The binder covered a surface of a bacterial DUF1569 domain-containing protein in which a largely hydrophobic helical face lay beside a more polar region of loops and neighbouring helices.

Target sequence: MQKLNLQDLINALLTLKGDSTPQWGMMSAPQMLRHCNLQIRLYSREKPASLSSIIRTYTMGRLHLLYVKYYVRYDIHRYKKNSYSLPSLRTVELEDIDFDRERKELIDRLTAVSEFDGWMRYTPLHGWVSQVTFKRNIYVHVQYHLYQFGVWYNSRVSSH

Starting sequence of the 63-residue minibinder: MKKIIKKILKKVLDEFMEKNFDEFLRLSGPGDDGEPLTPEEKEKLKEKFKKILFKIFVKVYLK

A model of the two together, with the target as the first chain:
């Protein structure tokens, strides 16, 4: 998954400004960066939570993985716009977010994700997934929000 | 055999989505916190997702 690489994400992140406004949705740029950092942190947790969260992973989570793999196909234009964030990822009510710190953290987290070399990774949302699926879910989520903020070529290569 | 399995799957999936649609809806998008859907829009989308998920599940596991 090969066409979406770390350097392309970093380059887009470096063009983003703290006062950039989204093309849709309610997040500011600092809130969006925090949202992405939260998603990576929570999605990357290897620690099993509880029995009920495992059941939820292998019911709701696996259905969602099928939806993303086979309907959305990791195409940022096919994700549903204007959805509410999961409560643990919601940042629209947070204030005083340090844009530069969040951007640096996101670049560091994406770099760490790129360096993961295991065959499989446990994820709280989707359960055990391949290395490719793990990286793709994280990268495409960030790519989507860069597209939301107009710094990721709206037609893959250009804004038209 | 496959007809019976598909019938049971459809029923289980429909009941699951009826109970859990709001959470699935939040998962279906990346979370850009736009305007909430009206109840009518939610119902339309719920029926759409039921059909999508059933078709995918059959394609992946019952083919």
């Amino acid at each position: 998954m090969q066409k979406l690489n770390l350097q392309d994400l970093i380059n887009a992140l470096l063009t983003l400004k703290g006062d950039s406004t989204p093309q849709w949705g309610m997040m500011s740029a600092p809130q969006m960066l925090r949202h992405c950092n939260l998603q990576i942190r929570l999605y990357s947790r290897e620690k099993p939570a509880s029995l009920s969260s495992i059941i939820r992973t292998y019911t709701m989570g696996r259905l969602h993985l099928l939806y993303v793999k086979y309907y959305v196909r990791y195409d940022i234009h096919r994700y549903k716009k204007n959805s509410y964030s999961l409560p643990s990822l919601r940042t629209v009510e947070l204030e005083d977010i340090d844009f530069d710190r969040e951007r640096k953290e996101l670049i560091d987290r994406l770099t760490a994700v790129s360096e993961f070399d295991g065959w499989m990774r446990y994820t709280p949302l989707h359960g055990w997934v391949s290395q490719v699926t793990f990286k793709r879910n994280i990268y495409v989520h960030v790519q989507y929000h860069l597209y939301q903020f107009g710094v990721w070529y709206n037609s893959r290569v250009s804004s038209h | 055999m496959k007809k019976i399995i598909k019938k049971i799957l459809k029923k289980v999936l429909d009941e699951f989505m009826e109970k859990n649609f709001d959470e699935f809806l939040r998962l279906s998008g990346p979370g850009d916190d736009g305007e909430p859907l009206t109840p009518e829009e939610k119902e339309k989308l719920k029926e759409k997702f039921k059909k999508i998920l059933f078709k995918i599940f059959v394609k992946v596991y019952l083919k």

The binder's two helices rested on the target's helical face, around Met60, Leu63, Tyr67 and Tyr70, while the loop joining them ran along target residues Tyr79 to Ser85. All structures and changes in binding described here were predicted by computation, not measured. Each mutant was made from, and compared with, the best design up to that point, termed the parent sequence.

The substitution L37D, in the binder's loop, raised predicted affinity. Leu37 had only grazed target Lys80, whereas aspartate formed a salt bridge with it. A carboxylate probably suited this positively charged neighbour better than a hydrocarbon did, and L37D was carried forward.

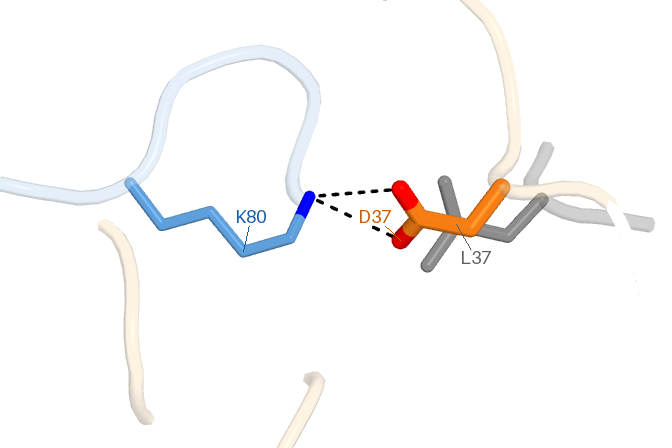
L37D beside target Lys80, with the old side chain in gray, the new one in orange and the target residue in blue. Throughout, dashed lines are the polar contacts of just the one model drawn; only those that persist from model to model count as bonds in the text.

With P30M, in the same loop, the mutant was expected to be a stronger binder. Methionine kept proline's packing against target Tyr79 and Tyr144 and extended it to Val140 and His141, while its backbone added hydrogen bonds to target Ser83 and His145. The longer, flexible side chain appeared to fill the site more fully, and Met30 joined the parent sequence.

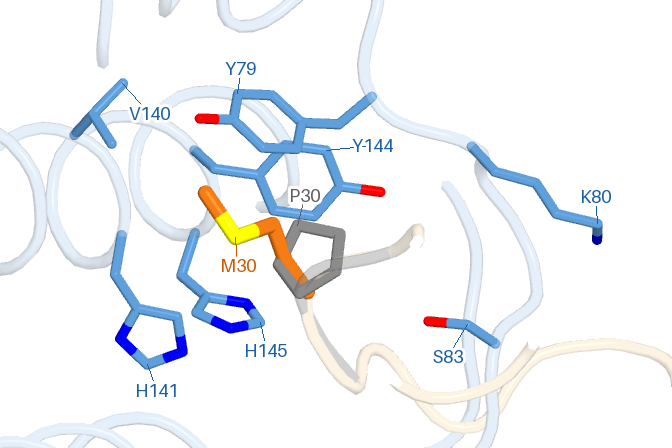
P30M among target Tyr79, Val140, His141 and Tyr144.

The loop substitution D32S lowered predicted affinity. Asp32 had both packed against and hydrogen-bonded to target Trp24, and had also bonded to target Tyr144. Serine preserved the backbone pairing with target Met26 and Ser83 but lost both aromatic partners, presumably because its short hydroxyl could not reach them.

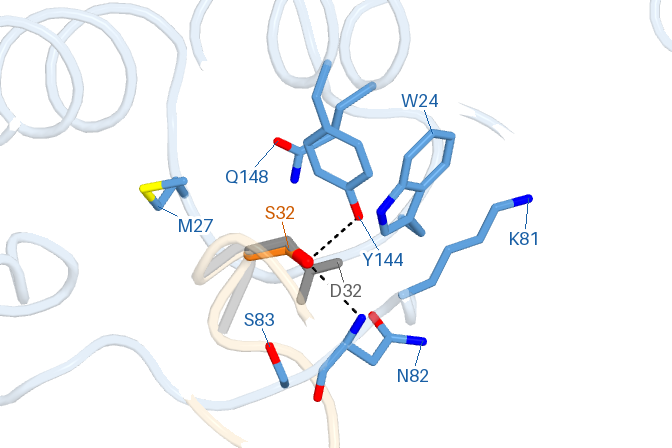
D32S with target Trp24, Asn82, Ser83 and Tyr144.

When G29V was introduced into the loop, predicted affinity fell sharply. Valine pressed against target Lys80 and Ser83, which glycine had scarcely touched, but binder Arg26 and Ser28 lost their hydrogen bonds to the target backbone. A branched side chain may have prevented the chains from fitting closely.

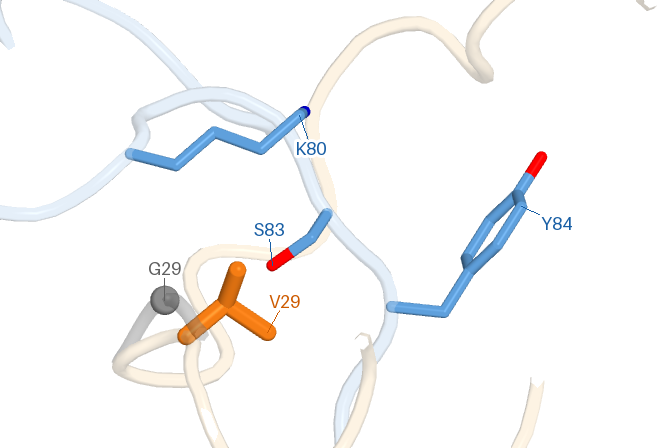
G29V near target Lys80, Ser83 and Tyr84.

The L27I mutant, altered in the first helix, was expected to be a weaker binder. Isoleucine still met target Met60 and Leu125 and kept the backbone hydrogen bond to target His64, but no longer packed against that histidine. Binder Phe24 and Arg26 also lost contacts, suggesting that branching closer to the backbone disturbed the helix's fit.

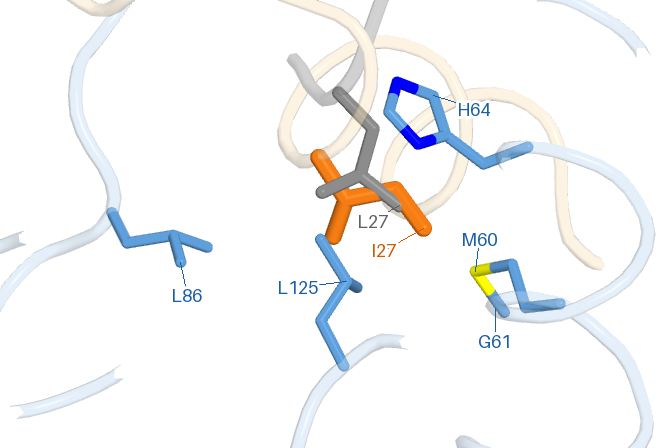
L27I among target Met60, His64 and Leu125.

Combining L25I and R26Y in the first helix produced a large fall in predicted affinity. Ile25 lay against target Lys80 as leucine had. Tyr26 stayed on target Tyr84 and exchanged Pro87 for Leu86, but lacked arginine's hydrogen bond to the backbone of target Ser85. That loss was a plausible cause, although neither substitution was tested alone.

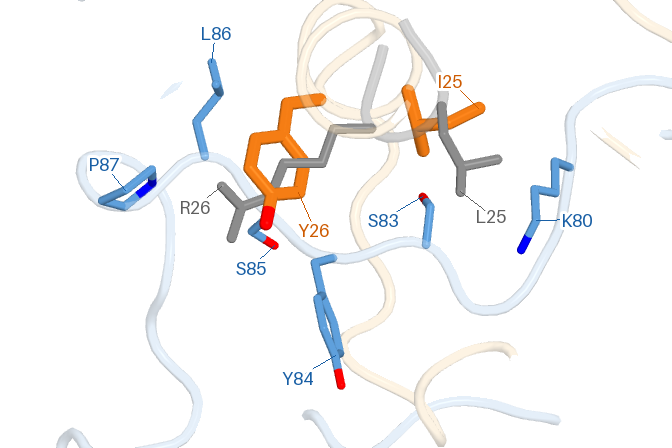
L25I and R26Y with target Lys80, Tyr84, Ser85, Leu86 and Pro87.

E23R and I52V, one in each helix, together left predicted affinity essentially unchanged. Glu23 had formed a salt bridge with target Arg56, and arginine put a like charge there instead, though it still packed against Arg56 and Met60. Val52 retained isoleucine's contacts with target Tyr67 and Tyr71. The contacts did not explain why the charge reversal was tolerated, and the pair was not retained.

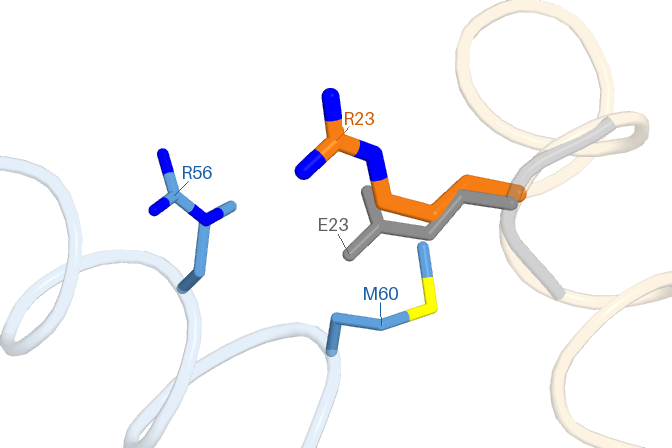
E23R beside target Arg56 and Met60.

F49K, in the second helix, gave a mutant expected to be a much weaker binder. Phe49 had rested against target Tyr67, and a charged side chain was probably a poor replacement in this aromatic contact. The mutant could not be placed reliably on the target, so its new contacts remained unknown.

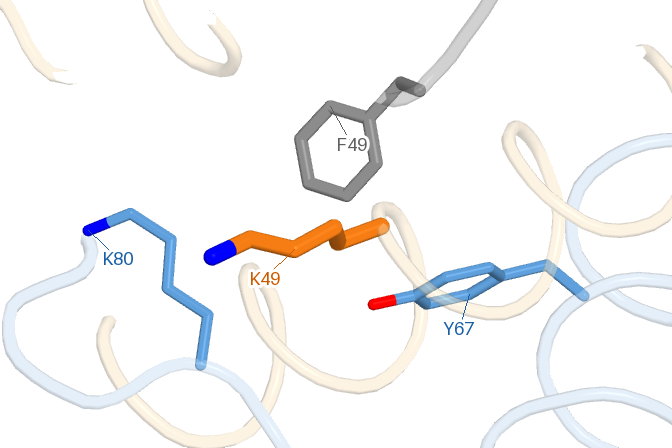
F49K laid onto the earlier design's pose, with target Tyr67 and Lys80.

With F24T in the first helix, predicted affinity dropped steeply. The phenylalanine ring had spanned target Met60, His64 and Tyr67, whereas threonine reached only Met60. A small polar residue seemed unable to cover this broad patch.

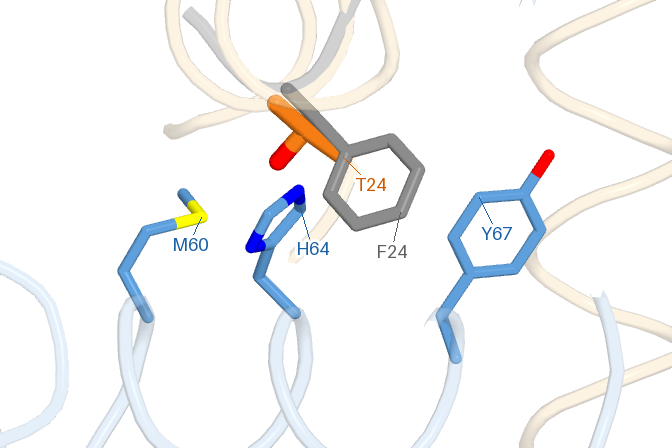
F24T facing target Met60, His64 and Tyr67.

The loop mutant D32R was expected to bind far more weakly. Arginine kept a hydrogen bond to target Tyr144 and lay against Tyr144 and His145, but gave up aspartate's contacts with target Trp24, Met26, Asn82 and Ser83. Taken with the serine result, this suggested that the site required the particular reach and hydrogen-bond acceptors of aspartate.

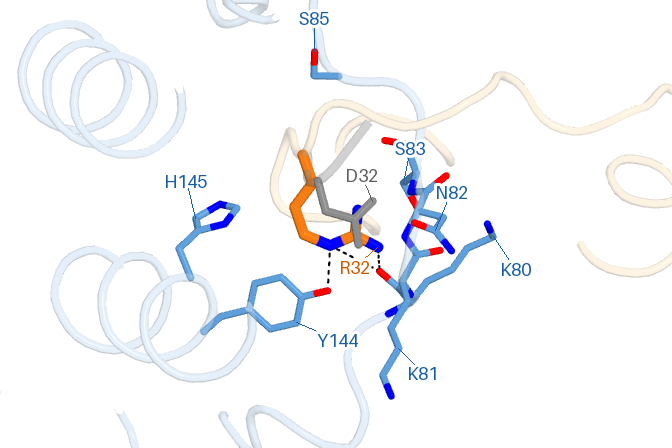
D32R with target Asn82, Ser83, Tyr144 and His145.

Pairing E23L in the first helix with L53I in the second made no appreciable difference to predicted affinity. Leu23 gave up the salt bridge but remained against target Arg56 and Met60, and Ile53 met target Leu63 as leucine had. The charge at binder position 23 again appeared dispensable, and the parent sequence stood.

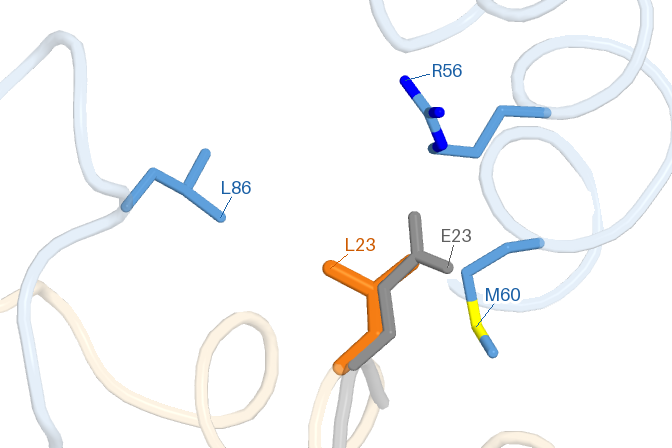
E23L near target Arg56, Met60 and Leu86.

D33S in the loop and F49L in the second helix jointly reduced predicted affinity. Ser33 lost aspartate's salt bridge to target Arg90 and its hydrogen bonds to target Ser85, while Leu49 still touched target Tyr67. The missing polar contacts offered one explanation, but a cost from the smaller residue at position 49 could not be excluded.

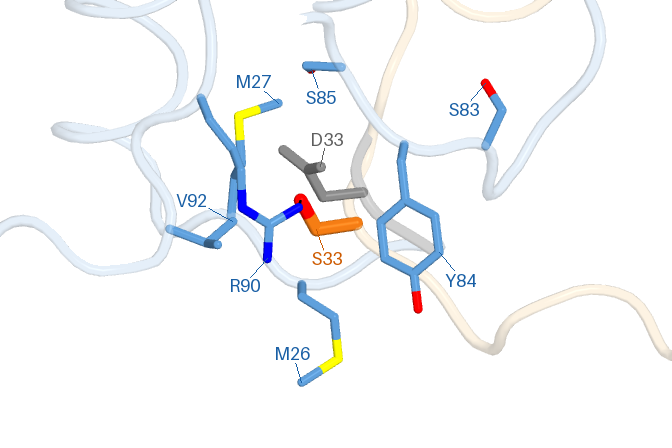
D33S with target Met26, Ser85, Arg90 and Val92.

A mutant carrying F16W in the first helix and M30W in the loop was expected to be a far weaker binder. Trp16 kept target Met60 and Leu63 but lost Thr59. Trp30 lost methionine's contact with target Val140 and the backbone hydrogen bond to target His141. Either rigid indole, or both, may have been too bulky for its site.

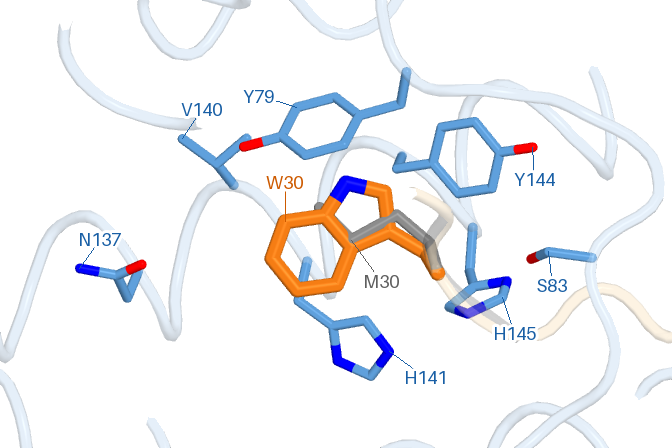
M30W among target Tyr79, Val140, His141 and Tyr144.

F24Y added a hydroxyl to the ring in the first helix, and predicted affinity fell greatly. Tyrosine kept target Met60 and His64 but touched Leu63 in place of Tyr67. Nearby, binder Leu27 lost its hold on target His64, and binder Ser28 switched from Tyr67 to that histidine. Accommodating the hydroxyl apparently rearranged the surrounding contacts.

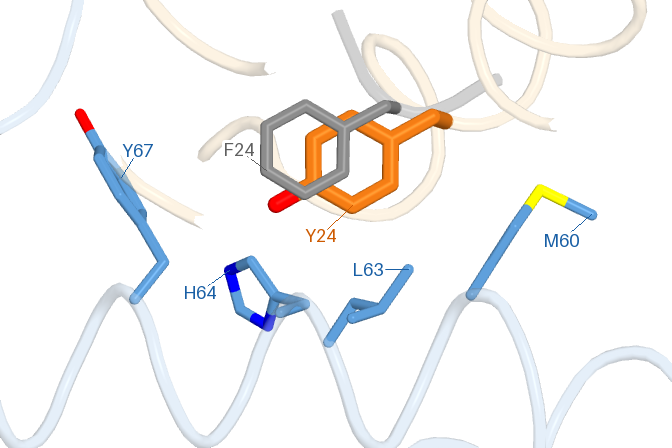
F24Y facing target Met60, Leu63, His64 and Tyr67.

After V60T, near the end of the second helix, predicted affinity held roughly steady. Valine had packed against target Tyr70, which the similarly shaped but more polar threonine only brushed. This peripheral contact probably contributed little, and the parent sequence kept Val60.

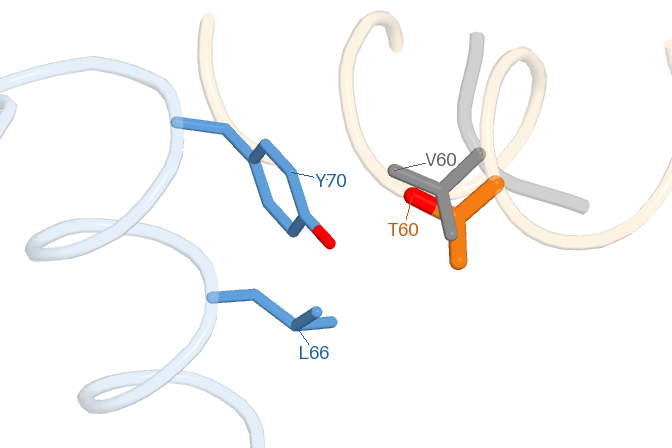
V60T beside target Leu66 and Tyr70.

With E35D in the loop and I56V in the second helix, predicted affinity rose. Asp35 made the same backbone hydrogen bond to target Asn82 as glutamate, and Val56 stayed on target Leu66 and Tyr70 while losing Tyr71. Elsewhere, binder Leu13 replaced binder Leu53 against target Leu63. These changes did not clearly explain the gain or assign it to either substitution, and both entered the parent sequence.

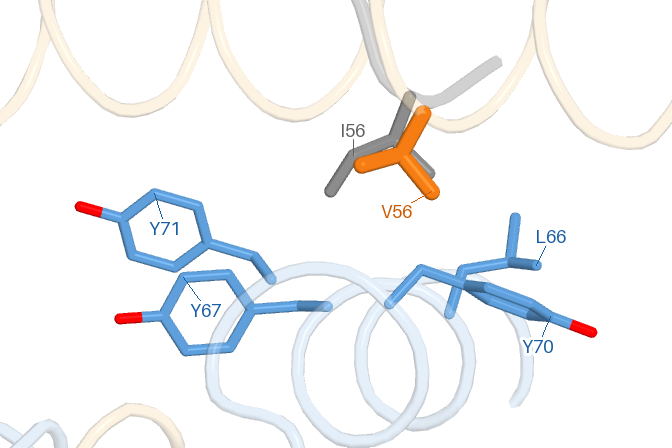
I56V with target Leu66, Tyr70 and Tyr71.

The first-helix mutant L25R was expected to be a weaker binder than this new parent sequence. Arginine exchanged leucine's packing against target Lys80 for hydrogen bonds to target Ser83 and the Lys81 backbone, while binder Met30 lost its own bond to Ser83. The new polar contacts seemingly did not repay those displaced.

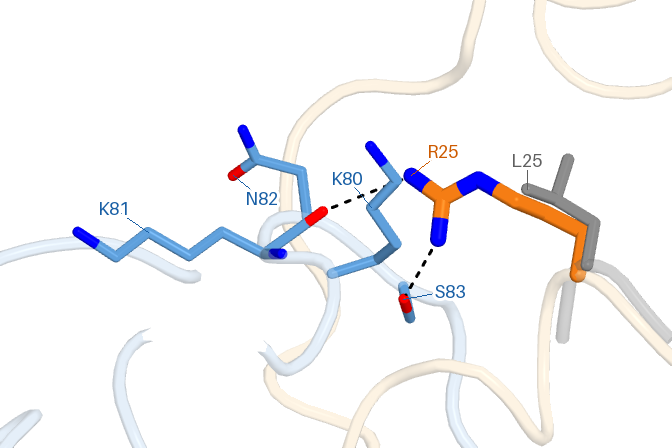
L25R near target Lys80, Lys81 and Ser83.

F24L, in the same helix, brought a large drop in predicted affinity. Like threonine, leucine retained target Met60 but lost His64 and Tyr67, so hydrophobicity alone appeared insufficient. Every replacement of Phe24 had lost the Tyr67 contact, suggesting that an unsubstituted phenyl ring best matched this patch.

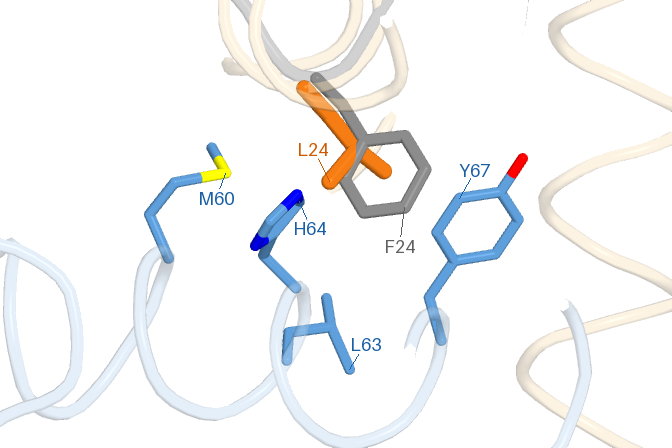
F24L facing target Met60, His64 and Tyr67.

The best design overall carried P30M, E35D, L37D and I56V. It had a confidently modelled interface and was expected to be a much stronger binder than the starting design.

Final sequence: MKKIIKKILKKVLDEFMEKNFDEFLRLSGMGDDGDPDTPEEKEKLKEKFKKILFKVFVKVYLK

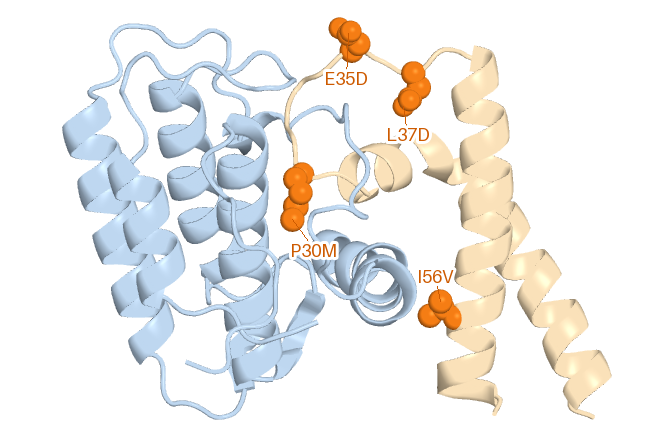
The whole final complex, with the target in pale blue, the binder in pale orange and the side chains that differ from the start as orange spheres.

Taken together, the predictions favored closely fitted hydrophobic side chains on the target's helical face: binder Phe24 across target Met60, His64 and Tyr67, binder Leu27 against target His64, and binder Phe49 on target Tyr67. In the binder's loop, they favored glycine at position 29, a flexible methionine at 30 reaching target Val140, aspartate at 32 bonding to target Trp24 and Tyr144, and aspartate at 37 opposite target Lys80. Support for binder Arg26, Asp33, Asp35 and Val56 came only from paired substitutions, while positions 23, 52, 53 and 60 appeared tolerant of those tried.

The predictions argued against shrinking or hydroxylating the ring at binder position 24, branching near the backbone at 27 or 29, shortening residue 32, placing tryptophans at both 16 and 30, and introducing positive charge at 25, 32 or 49. Above all, they favored a binder that kept its aromatic packing intact while its acidic loop remained hydrogen-bonded along the target's backbone.